The target is a heme-binding protein from Actinomycetes, or possibly one domain of it.

Target sequence: MTALSQALAIVEHVRTSAEESGLRVSCSVVDAQGHEIVTMRMDRATWFTPGIARVKAQTAAALKRDTSALGALREAFPDLLDQVGEQLSFTPTTLSGGVIHASGVAVGVSGAHPDQDVSLAKGAIAHVLDG

Starting nanobody, numbered sequentially along the chain: QVQLVQSGGGLVQAGGSLRLSCAASVRISSLLIMGWYRQAPGKQRELVADIMAGIGANYADSGKGRFTISRDNAKNTVYLQMNRLKPEDTAVYYCHALYLSRGLKEAWGQGTQVTVSS

Predicted structure:
């Protein structure tokens, strides 16, 4: 399965799962080097959610960690993420919803409650990459 | 440029243990992430375990419960203790560091073979 085919399967899994739960989200998939592969916005997901999903995915890929875990990093080193952002094309986020797989593929979801964003991303990763 | 020098590894029977070591050319407290990846023949390199500054250890499912990552700041060294080894743990293991130096940079160790025989 190609990287694009995997990414398309990931966003489709997020879309169908979100629809089943009455949620409207955006989802972005990036490779281990942080290159965007696909970003999907569900109909009626708020206009800014694709950008947030993208930043969540890019952050997880760049820092090799789920974004939900990066709050502690900000506490330990308050200026580090801003310093990293100065060297990147985006500012890293500590918002939950960016999830990384052991292969380095990262998925960002935005538009629902933080726990739901994470669950959608993890469910799609498990189905497509671990299944 | 951060240099990572690995030691440890080798041949062990299933059920056995090995400890991998990775020494850094800089203080490991200045590294954002230090940890281990592995690559079996014909497979993609995958995370095994790492430690992120201020956060702690993270483990991939493949070794969770059997592997322990630790650091010794005085020796600038990170260790991977691998217990209850299985033949499927056979791979080249690579030490990895992520650090900030005019951008995010990565360093890799030279690799060490771990072979688990049944």
């Amino acid at each position: 399965m190609t990287a694009l085919s995997q990414a398309l399967a990931i966003v489709e899994h997020v879309r169908t799962s979100a629809e089943e739960s009455g949620l409207r989200v955006s989802c972005s998939v990036v490779d281990a080097q942080g290159h965007e592969i696909v970003t999907m916005r569900m109909d009626r997901a708020t206009w800014f959610t694709p950008g947030i999903a993208r930043v969540k995915a890019q952050t997880a890929a760049a820092l090799k960690r789920d974004t939900s875990a990066l709050g502690a990093l900000r506490e330990a080193f308050p200026d580090l993420l801003d310093q990293v952002g100065e060297q990147l094309s985006f500012t890293p986020t500590t918002l939950s919803g960016g999830v990384i797989h052991a292969s380095g593929v990262a998925v960002g979801v935005s538009g629902a409650h933080p726990d739901q964003d994470v669950s959608l991303a993890k469910g799609a990763i498990a189905h497509v990459l671990d299944g | 440029q951060v240099q990572l020098v690995q030691s440890g590894g080798g041949l062990v029977q299933a059920g056995g243990s090995l400890r991998l070591s990775c020494a850094a050319s800089v203080r490991i407290s200045s590294l954002l992430i230090m940890g281990w990846y592995r690559q079996a023949p014909g497979k993609q390199r995958e995370l095994v375990a790492d430690i992120m500054a201020g956060i702690g250890a993270n483990y991939a499912d493949s070794g969770k419960g059997r592997f322990t990552i630790s650091r010794d700041n005085a020796k600038n060294t990170v260790y991977l203790q691998m217990n209850r080894l299985k033949p499927e743990d056979t791979a080249v293991y690579y030490c990895h560091a992520l650090y900030l130096s005019r951008g995010l940079k990565e360093a890799w160790g030279q690799g060490t073979q771990v072979t688990v025989s049944s």

All structures and binding effects described here are computed predictions, and none has been measured.

## Round 1: positions 55 and 98

Making p.Ile55Leu/p.Leu98Phe is predicted to weaken binding sharply. In the starting design, the binder's Ile55 (CDR2) rests on the target's helical Leu70, Ala72 and Leu73, while its Leu98 (CDR3) meets the target's Leu63. Both replacements are hydrophobic, yet the variant has no reliable bound position. Shape or bulk may be the problem, at either site.

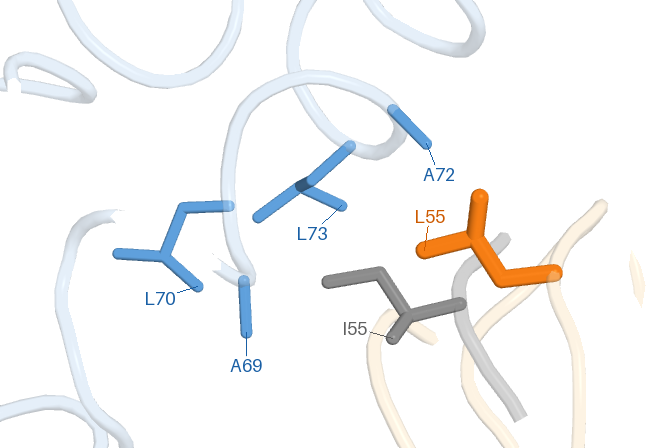
The p.Ile55Leu change beside target Leu70, Ala72 and Leu73, with the old side chain gray, the new one orange and target residues blue. These views use one predicted model apiece and draw its polar contacts as dashes; the text goes by what most predictions agree on, which may be fewer bonds.

## Round 2: position 55

The change p.Ile55Val is expected to help. Valine keeps isoleucine's branching near the backbone but is one carbon shorter, so it gives up the target's Leu70 while still touching Ala72 and Leu73. A compact side chain may sit more comfortably against this helix. This design becomes the running best.

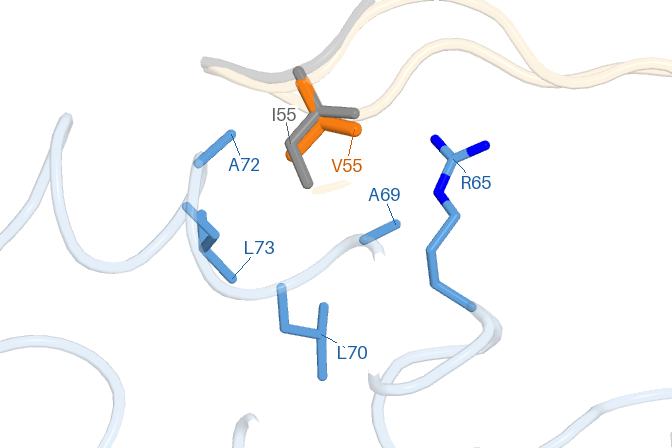
The p.Ile55Val change near target Leu70, Ala72 and Leu73.

## Round 3: position 57

With p.Ala57Tyr, predicted binding weakens. This CDR2 alanine only grazes the target's Arg65, and tyrosine finds no lasting partner. The binder's Val55 gains contact with target Phe77, but its Asn58 loses Arg65, suggesting that the ring disturbs the loop. The change is dropped.

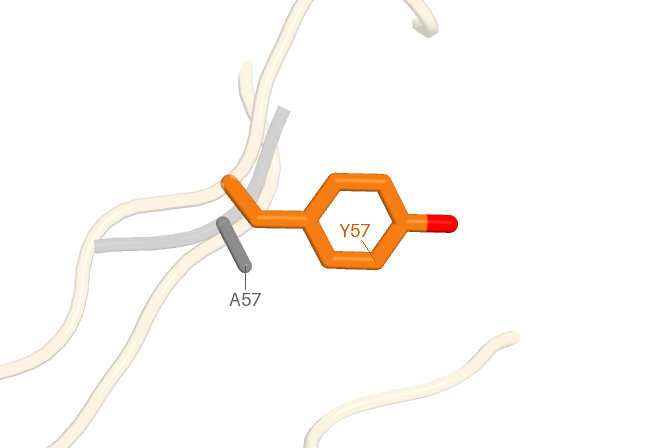
The p.Ala57Tyr change, with no target residue close enough to draw.

## Round 4: positions 58 and 102

The pair p.Asn58Asp/p.Arg102Ser is expected to hurt and is not kept. The binder's Asn58 lies against target Arg65, so an acid might seem attractive, but aspartate hardly reaches it and forms no salt bridge. In CDR3, residue 102 only brushes target Gln87, whether arginine or serine. Either change could be responsible.

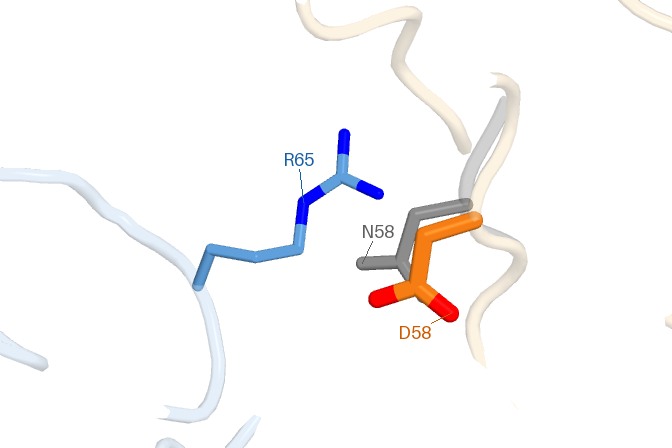
The p.Asn58Asp change beside target Arg65.

## Round 5: positions 33 and 98

Binding is predicted to weaken greatly with p.Ile33Leu/p.Leu98Val. The binder's Ile33 (CDR1) normally leans on target Lys64, and its Leu98 on target Leu63. These swaps preserve hydrophobicity but move the side-chain branch points, and no convincing complex emerges. One or both sites may need a particular shape, so the original residues stay.

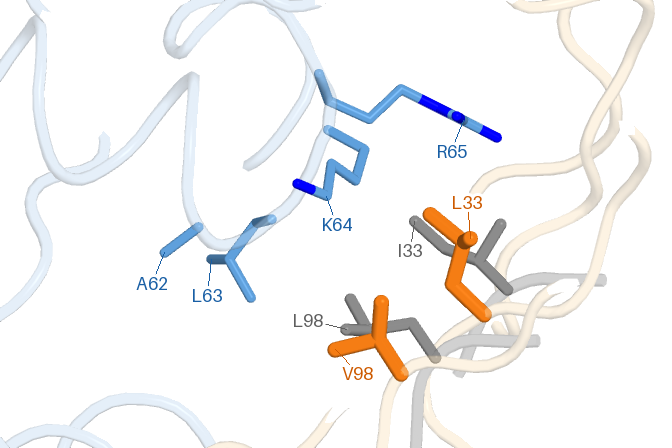
The p.Ile33Leu/p.Leu98Val changes near target Ala62, Leu63, Lys64 and Arg65.

## Round 6: positions 58 and 104

Introducing p.Asn58Leu/p.Leu104Pro is expected to hurt badly. In the running best, Asn58 touches target Arg65 and Leu104 (CDR3) touches target Ala62. The variant cannot be placed with confidence and is discarded. Leucine removes a polar group beside a charge, and proline constrains the backbone, so both are plausible causes.

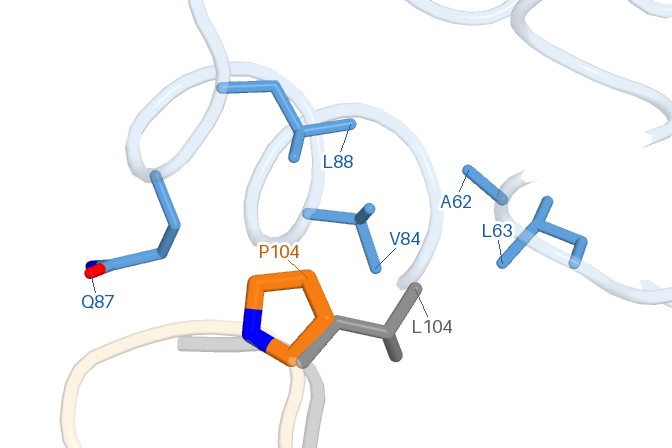
The p.Leu104Pro change near target Ala62, Val84 and Gln87.

## Round 7: position 53

The substitution p.Ala53Arg is predicted to strengthen binding. Both the old and new CDR2 residues contact Phe77 in a target loop. Arginine's long chain and flat, charged tip can suit an aromatic ring, which may explain the gain, though no new partner appears. Arg53 joins Val55 in the running best.

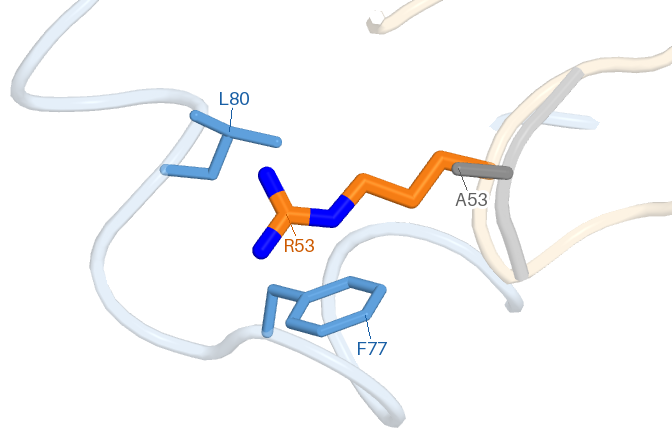
The p.Ala53Arg change beside target Phe77 and Leu80.

## Round 8: position 32

A large loss of binding is predicted for p.Leu32His. The binder's Leu32 (CDR1) nestles against target Leu73, whereas the histidine variant has no dependable docking arrangement. A polar ring probably suits this greasy surface poorly, and leucine stays.

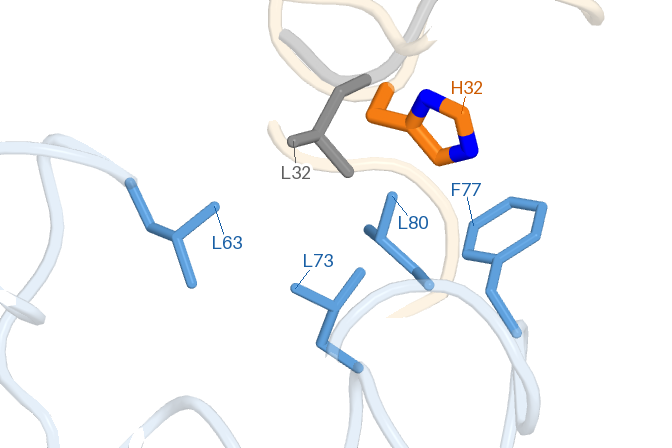
The p.Leu32His change among target Leu63, Leu73, Phe77 and Leu80.

## Round 9: positions 50 and 103

Together, p.Asp50Ser/p.Gly103Pro are expected to hurt considerably. In CDR2, Asp50's salt bridge to target Arg65 gives way to a hydrogen bond from neutral serine. In CDR3, proline loses the backbone hydrogen bond that Gly103 makes to target Gln87. The binder's Leu104 picks up such a bond but lets go of target Ala62. Lost charge pairing and a reshaped loop could both contribute, and neither change is kept.

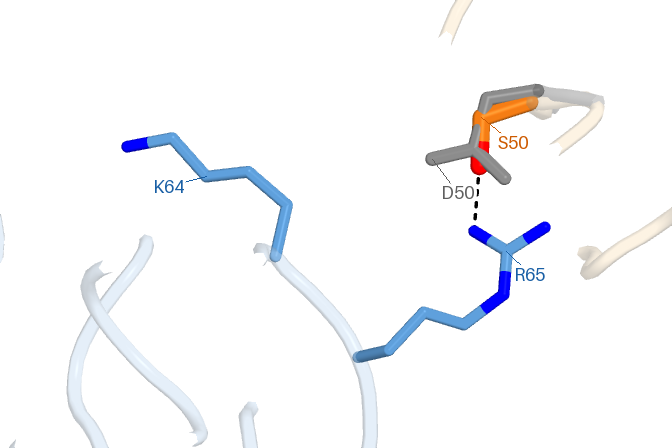
The p.Asp50Ser change beside target Lys64 and Arg65.

## Round 10: positions 100 and 104

The combination p.Leu100Ile/p.Leu104Tyr is expected to help. In CDR3, Leu100 lies against the target's Val84 and Gln87; isoleucine contacts Leu80 and Val84 and bonds to Gln87 through its backbone. Tyr104 keeps leucine's contact with target Ala62, reaches Leu88, and hydrogen-bonds to Ala62's backbone, while its own backbone bonds to Gln87.

The binder's Leu98 loses target Leu63, but the added packing and polar contacts seem to outweigh that. The two changes share the credit, and both enter the running best.

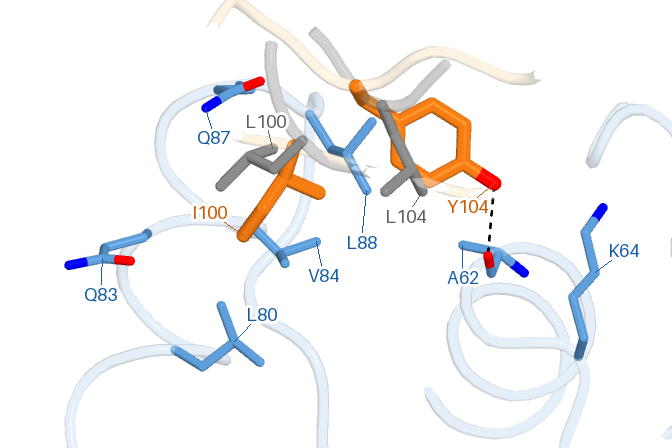
The p.Leu100Ile/p.Leu104Tyr changes among target Ala62, Leu80, Val84, Gln87 and Leu88.

## Round 11: positions 52 and 104

Predicted binding weakens steeply with p.Met52Trp/p.Tyr104Met, which is set aside. The binder's flexible Met52 (CDR2) fits among the target's Leu63, Arg65, Leu70 and Leu73, where a rigid tryptophan may be too large. Methionine at 104 also lacks the hydroxyl that tyrosine can offer target Ala62. With no trustworthy complex, these explanations cannot be separated.

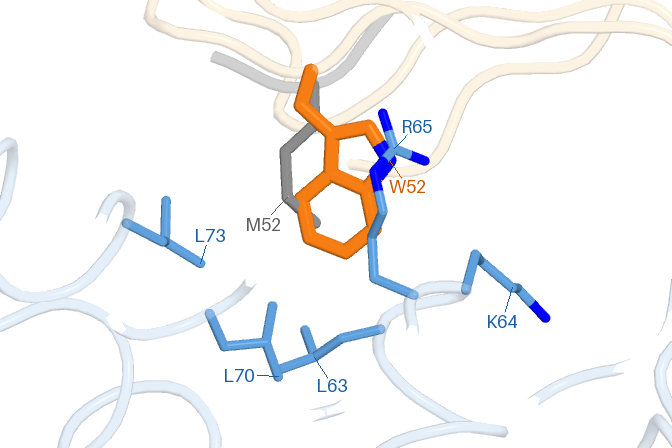
The p.Met52Trp change, laid onto the earlier design's pose, among target Leu63, Arg65, Leu70 and Leu73.

## Round 12: positions 32 and 54

The changes p.Leu32Ile/p.Gly54Phe are predicted to weaken binding markedly. The binder's Leu32 now touches target Leu73 and Leu80, and isoleucine retains only Leu80. Gly54 (CDR2) skims the target's Ala72, Leu73, Ala76 and Phe77, while phenylalanine presses against Ala76 and Phe77. That added contact may not repay the loss of Leu73 or of glycine's flexibility. Both changes are dropped.

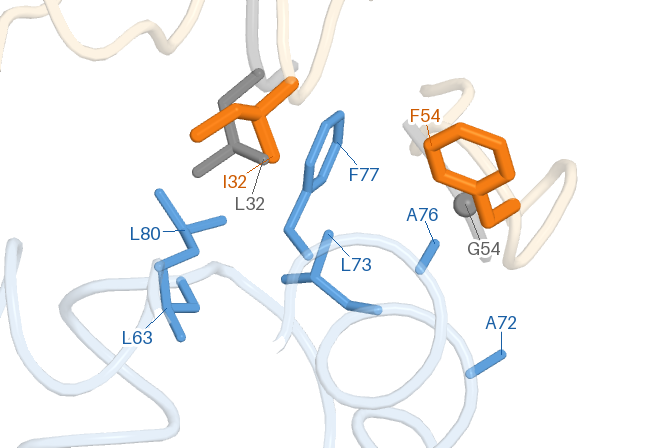
The p.Leu32Ile/p.Gly54Phe changes near target Leu73, Ala76, Phe77 and Leu80.

## Round 13: positions 53 and 106

Installing p.Arg53Trp/p.Glu106Trp is expected to hurt severely. In the running best, Arg53 lies against target Phe77, and Glu106 (CDR3) forms a salt bridge with target Lys64. Two bulky, neutral rings replace these charged side chains, and the binder no longer settles into a credible position. The pair is discarded.

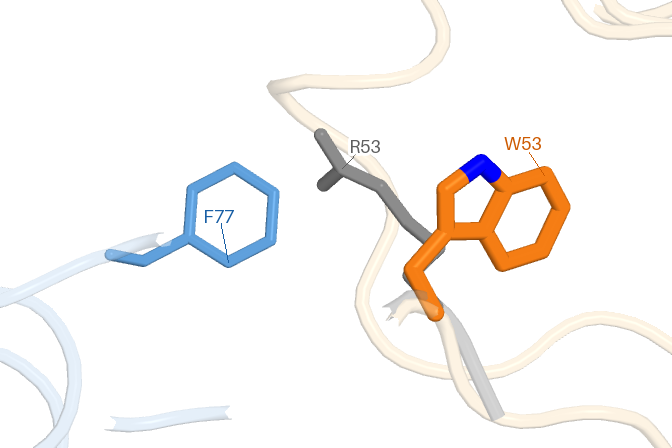
The p.Arg53Trp change beside target Phe77.

## Round 14: position 106

On its own, p.Glu106Trp is also predicted to weaken binding sharply, so glutamate stays. Tryptophan cannot pair with the charge of target Lys64, and again the binding mode is uncertain. This change alone could account for the previous round, leaving the effect of tryptophan at binder position 53 unknown.

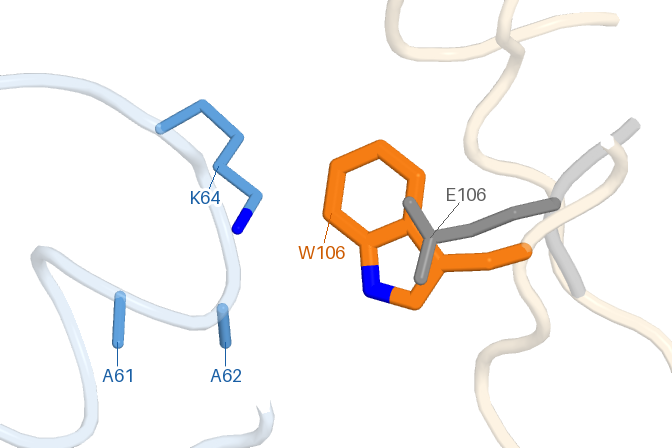
The p.Glu106Trp change near target Ala61, Ala62 and Lys64.

## Round 15: position 98

The change p.Leu98Ser is expected to hurt a great deal and is not adopted. The binder's Leu98 by now makes only glancing contact with target Ala62 and Lys64, yet serine leaves no well-defined complex. Direct contacts do not explain this. Leucine may support the shape of CDR3, which would also fit the losses in the paired changes with phenylalanine and valine here.

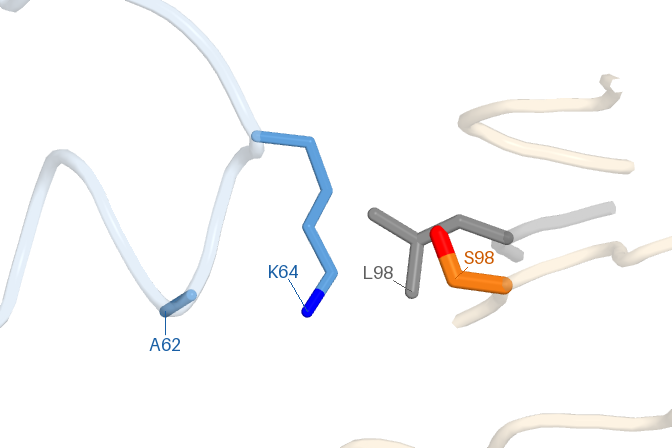
The p.Leu98Ser change near target Ala62 and Lys64.

## Round 16: position 106

With p.Glu106Pro, a large drop in binding is predicted. The salt bridge to target Lys64 disappears, and proline makes no persistent contact with the target. Two very different replacements have now fared poorly, pointing to the lost charge, although proline may also distort the backbone. Glu106 remains.

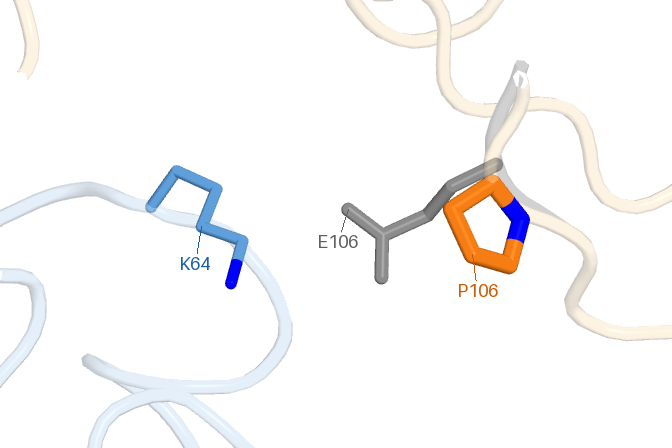
The p.Glu106Pro change beside target Lys64.

## Round 17: position 104

Swapping rings with p.Tyr104Trp is predicted to weaken binding substantially. Tryptophan still touches the target's Ala62 and Leu88 but loses the hydrogen bonds to Ala62's backbone and to Gln87, even as the binder's Gly103 regains a backbone bond to Gln87. Aromatic bulk alone seems insufficient, and tyrosine is retained.

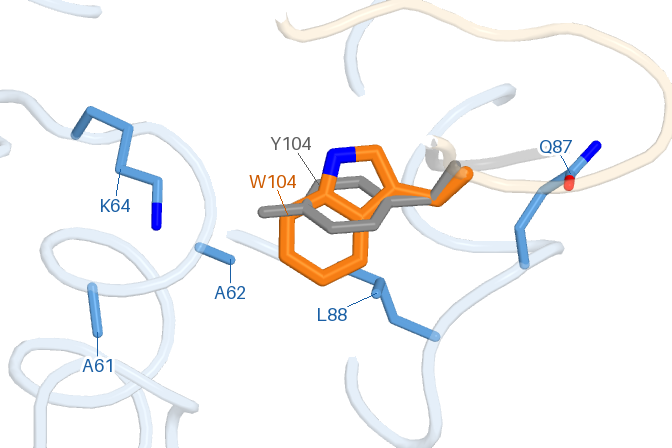
The p.Tyr104Trp change near target Ala62, Gln87 and Leu88.

## Round 18: positions 52 and 100

The pair p.Met52Trp/p.Ile100Met is expected to hurt heavily and is rejected. It replaces the binder's Met52, set among target Leu63, Arg65, Leu70 and Leu73, and its Ile100, which engages target Leu80, Val84 and Gln87. No reliable complex results. Both variants containing Trp52 fare badly, consistent with crowding, but neither isolates that change.

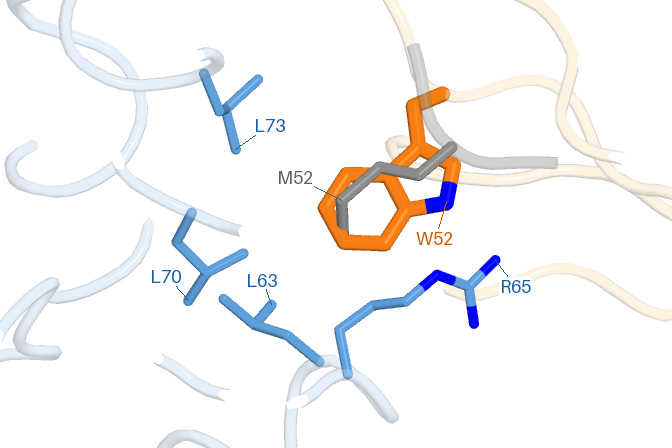
The p.Met52Trp change among target Leu63, Arg65, Leu70 and Leu73.

## What this target wants

The best design overall comes from round 10 and carries p.Ala53Arg/p.Ile55Val/p.Leu100Ile/p.Leu104Tyr. It has a confidently modelled interface and is predicted to bind far more strongly than the starting nanobody.

Final sequence: QVQLVQSGGGLVQAGGSLRLSCAASVRISSLLIMGWYRQAPGKQRELVADIMRGVGANYADSGKGRFTISRDNAKNTVYLQMNRLKPEDTAVYYCHALYISRGYKEAWGQGTQVTVSS

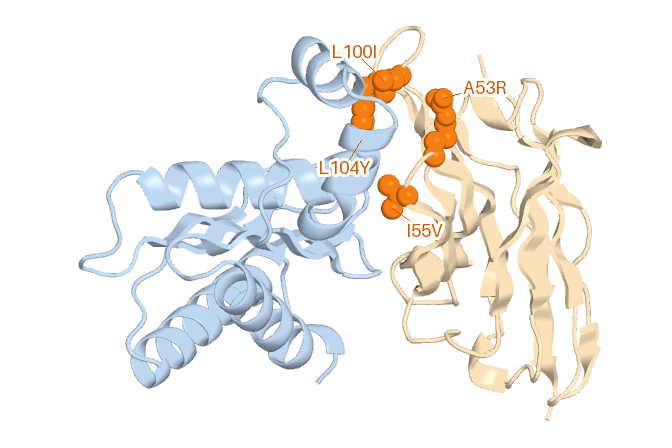
The final complex, with the target pale blue, the binder pale orange and side chains that differ from the start as orange spheres.

The predictions favor well-fitted hydrophobic side chains against the target's helices: the binder's Leu32 on Leu73 and Leu80, Met52 among Leu63, Leu70 and Leu73, compact Val55 on Ala72 and Leu73, and Ile100 on Leu80 and Val84. At the target's Phe77, they prefer arginine to alanine in binder position 53.

They also favor acidic partners for the target's basic loop residues, with binder Glu106 facing Lys64 and, on less direct evidence, Asp50 facing Arg65. The binder's Ile33 and Asn58 flank these pairs. Its Tyr104 combines packing with hydrogen bonds to the target's Ala62 and Gln87, and its framework Glu46 and Leu47 meet target Ala102, Leu47 through a backbone hydrogen bond.

The clearest things to avoid in the binder, according to these predictions, are polar replacements for Leu32 or Leu98, loss of the acid at 106, and larger rings at 57 or 104. Extra bulk at 52 or 54 and proline at 103 or 104 also look unfavorable, though they appear only in paired changes.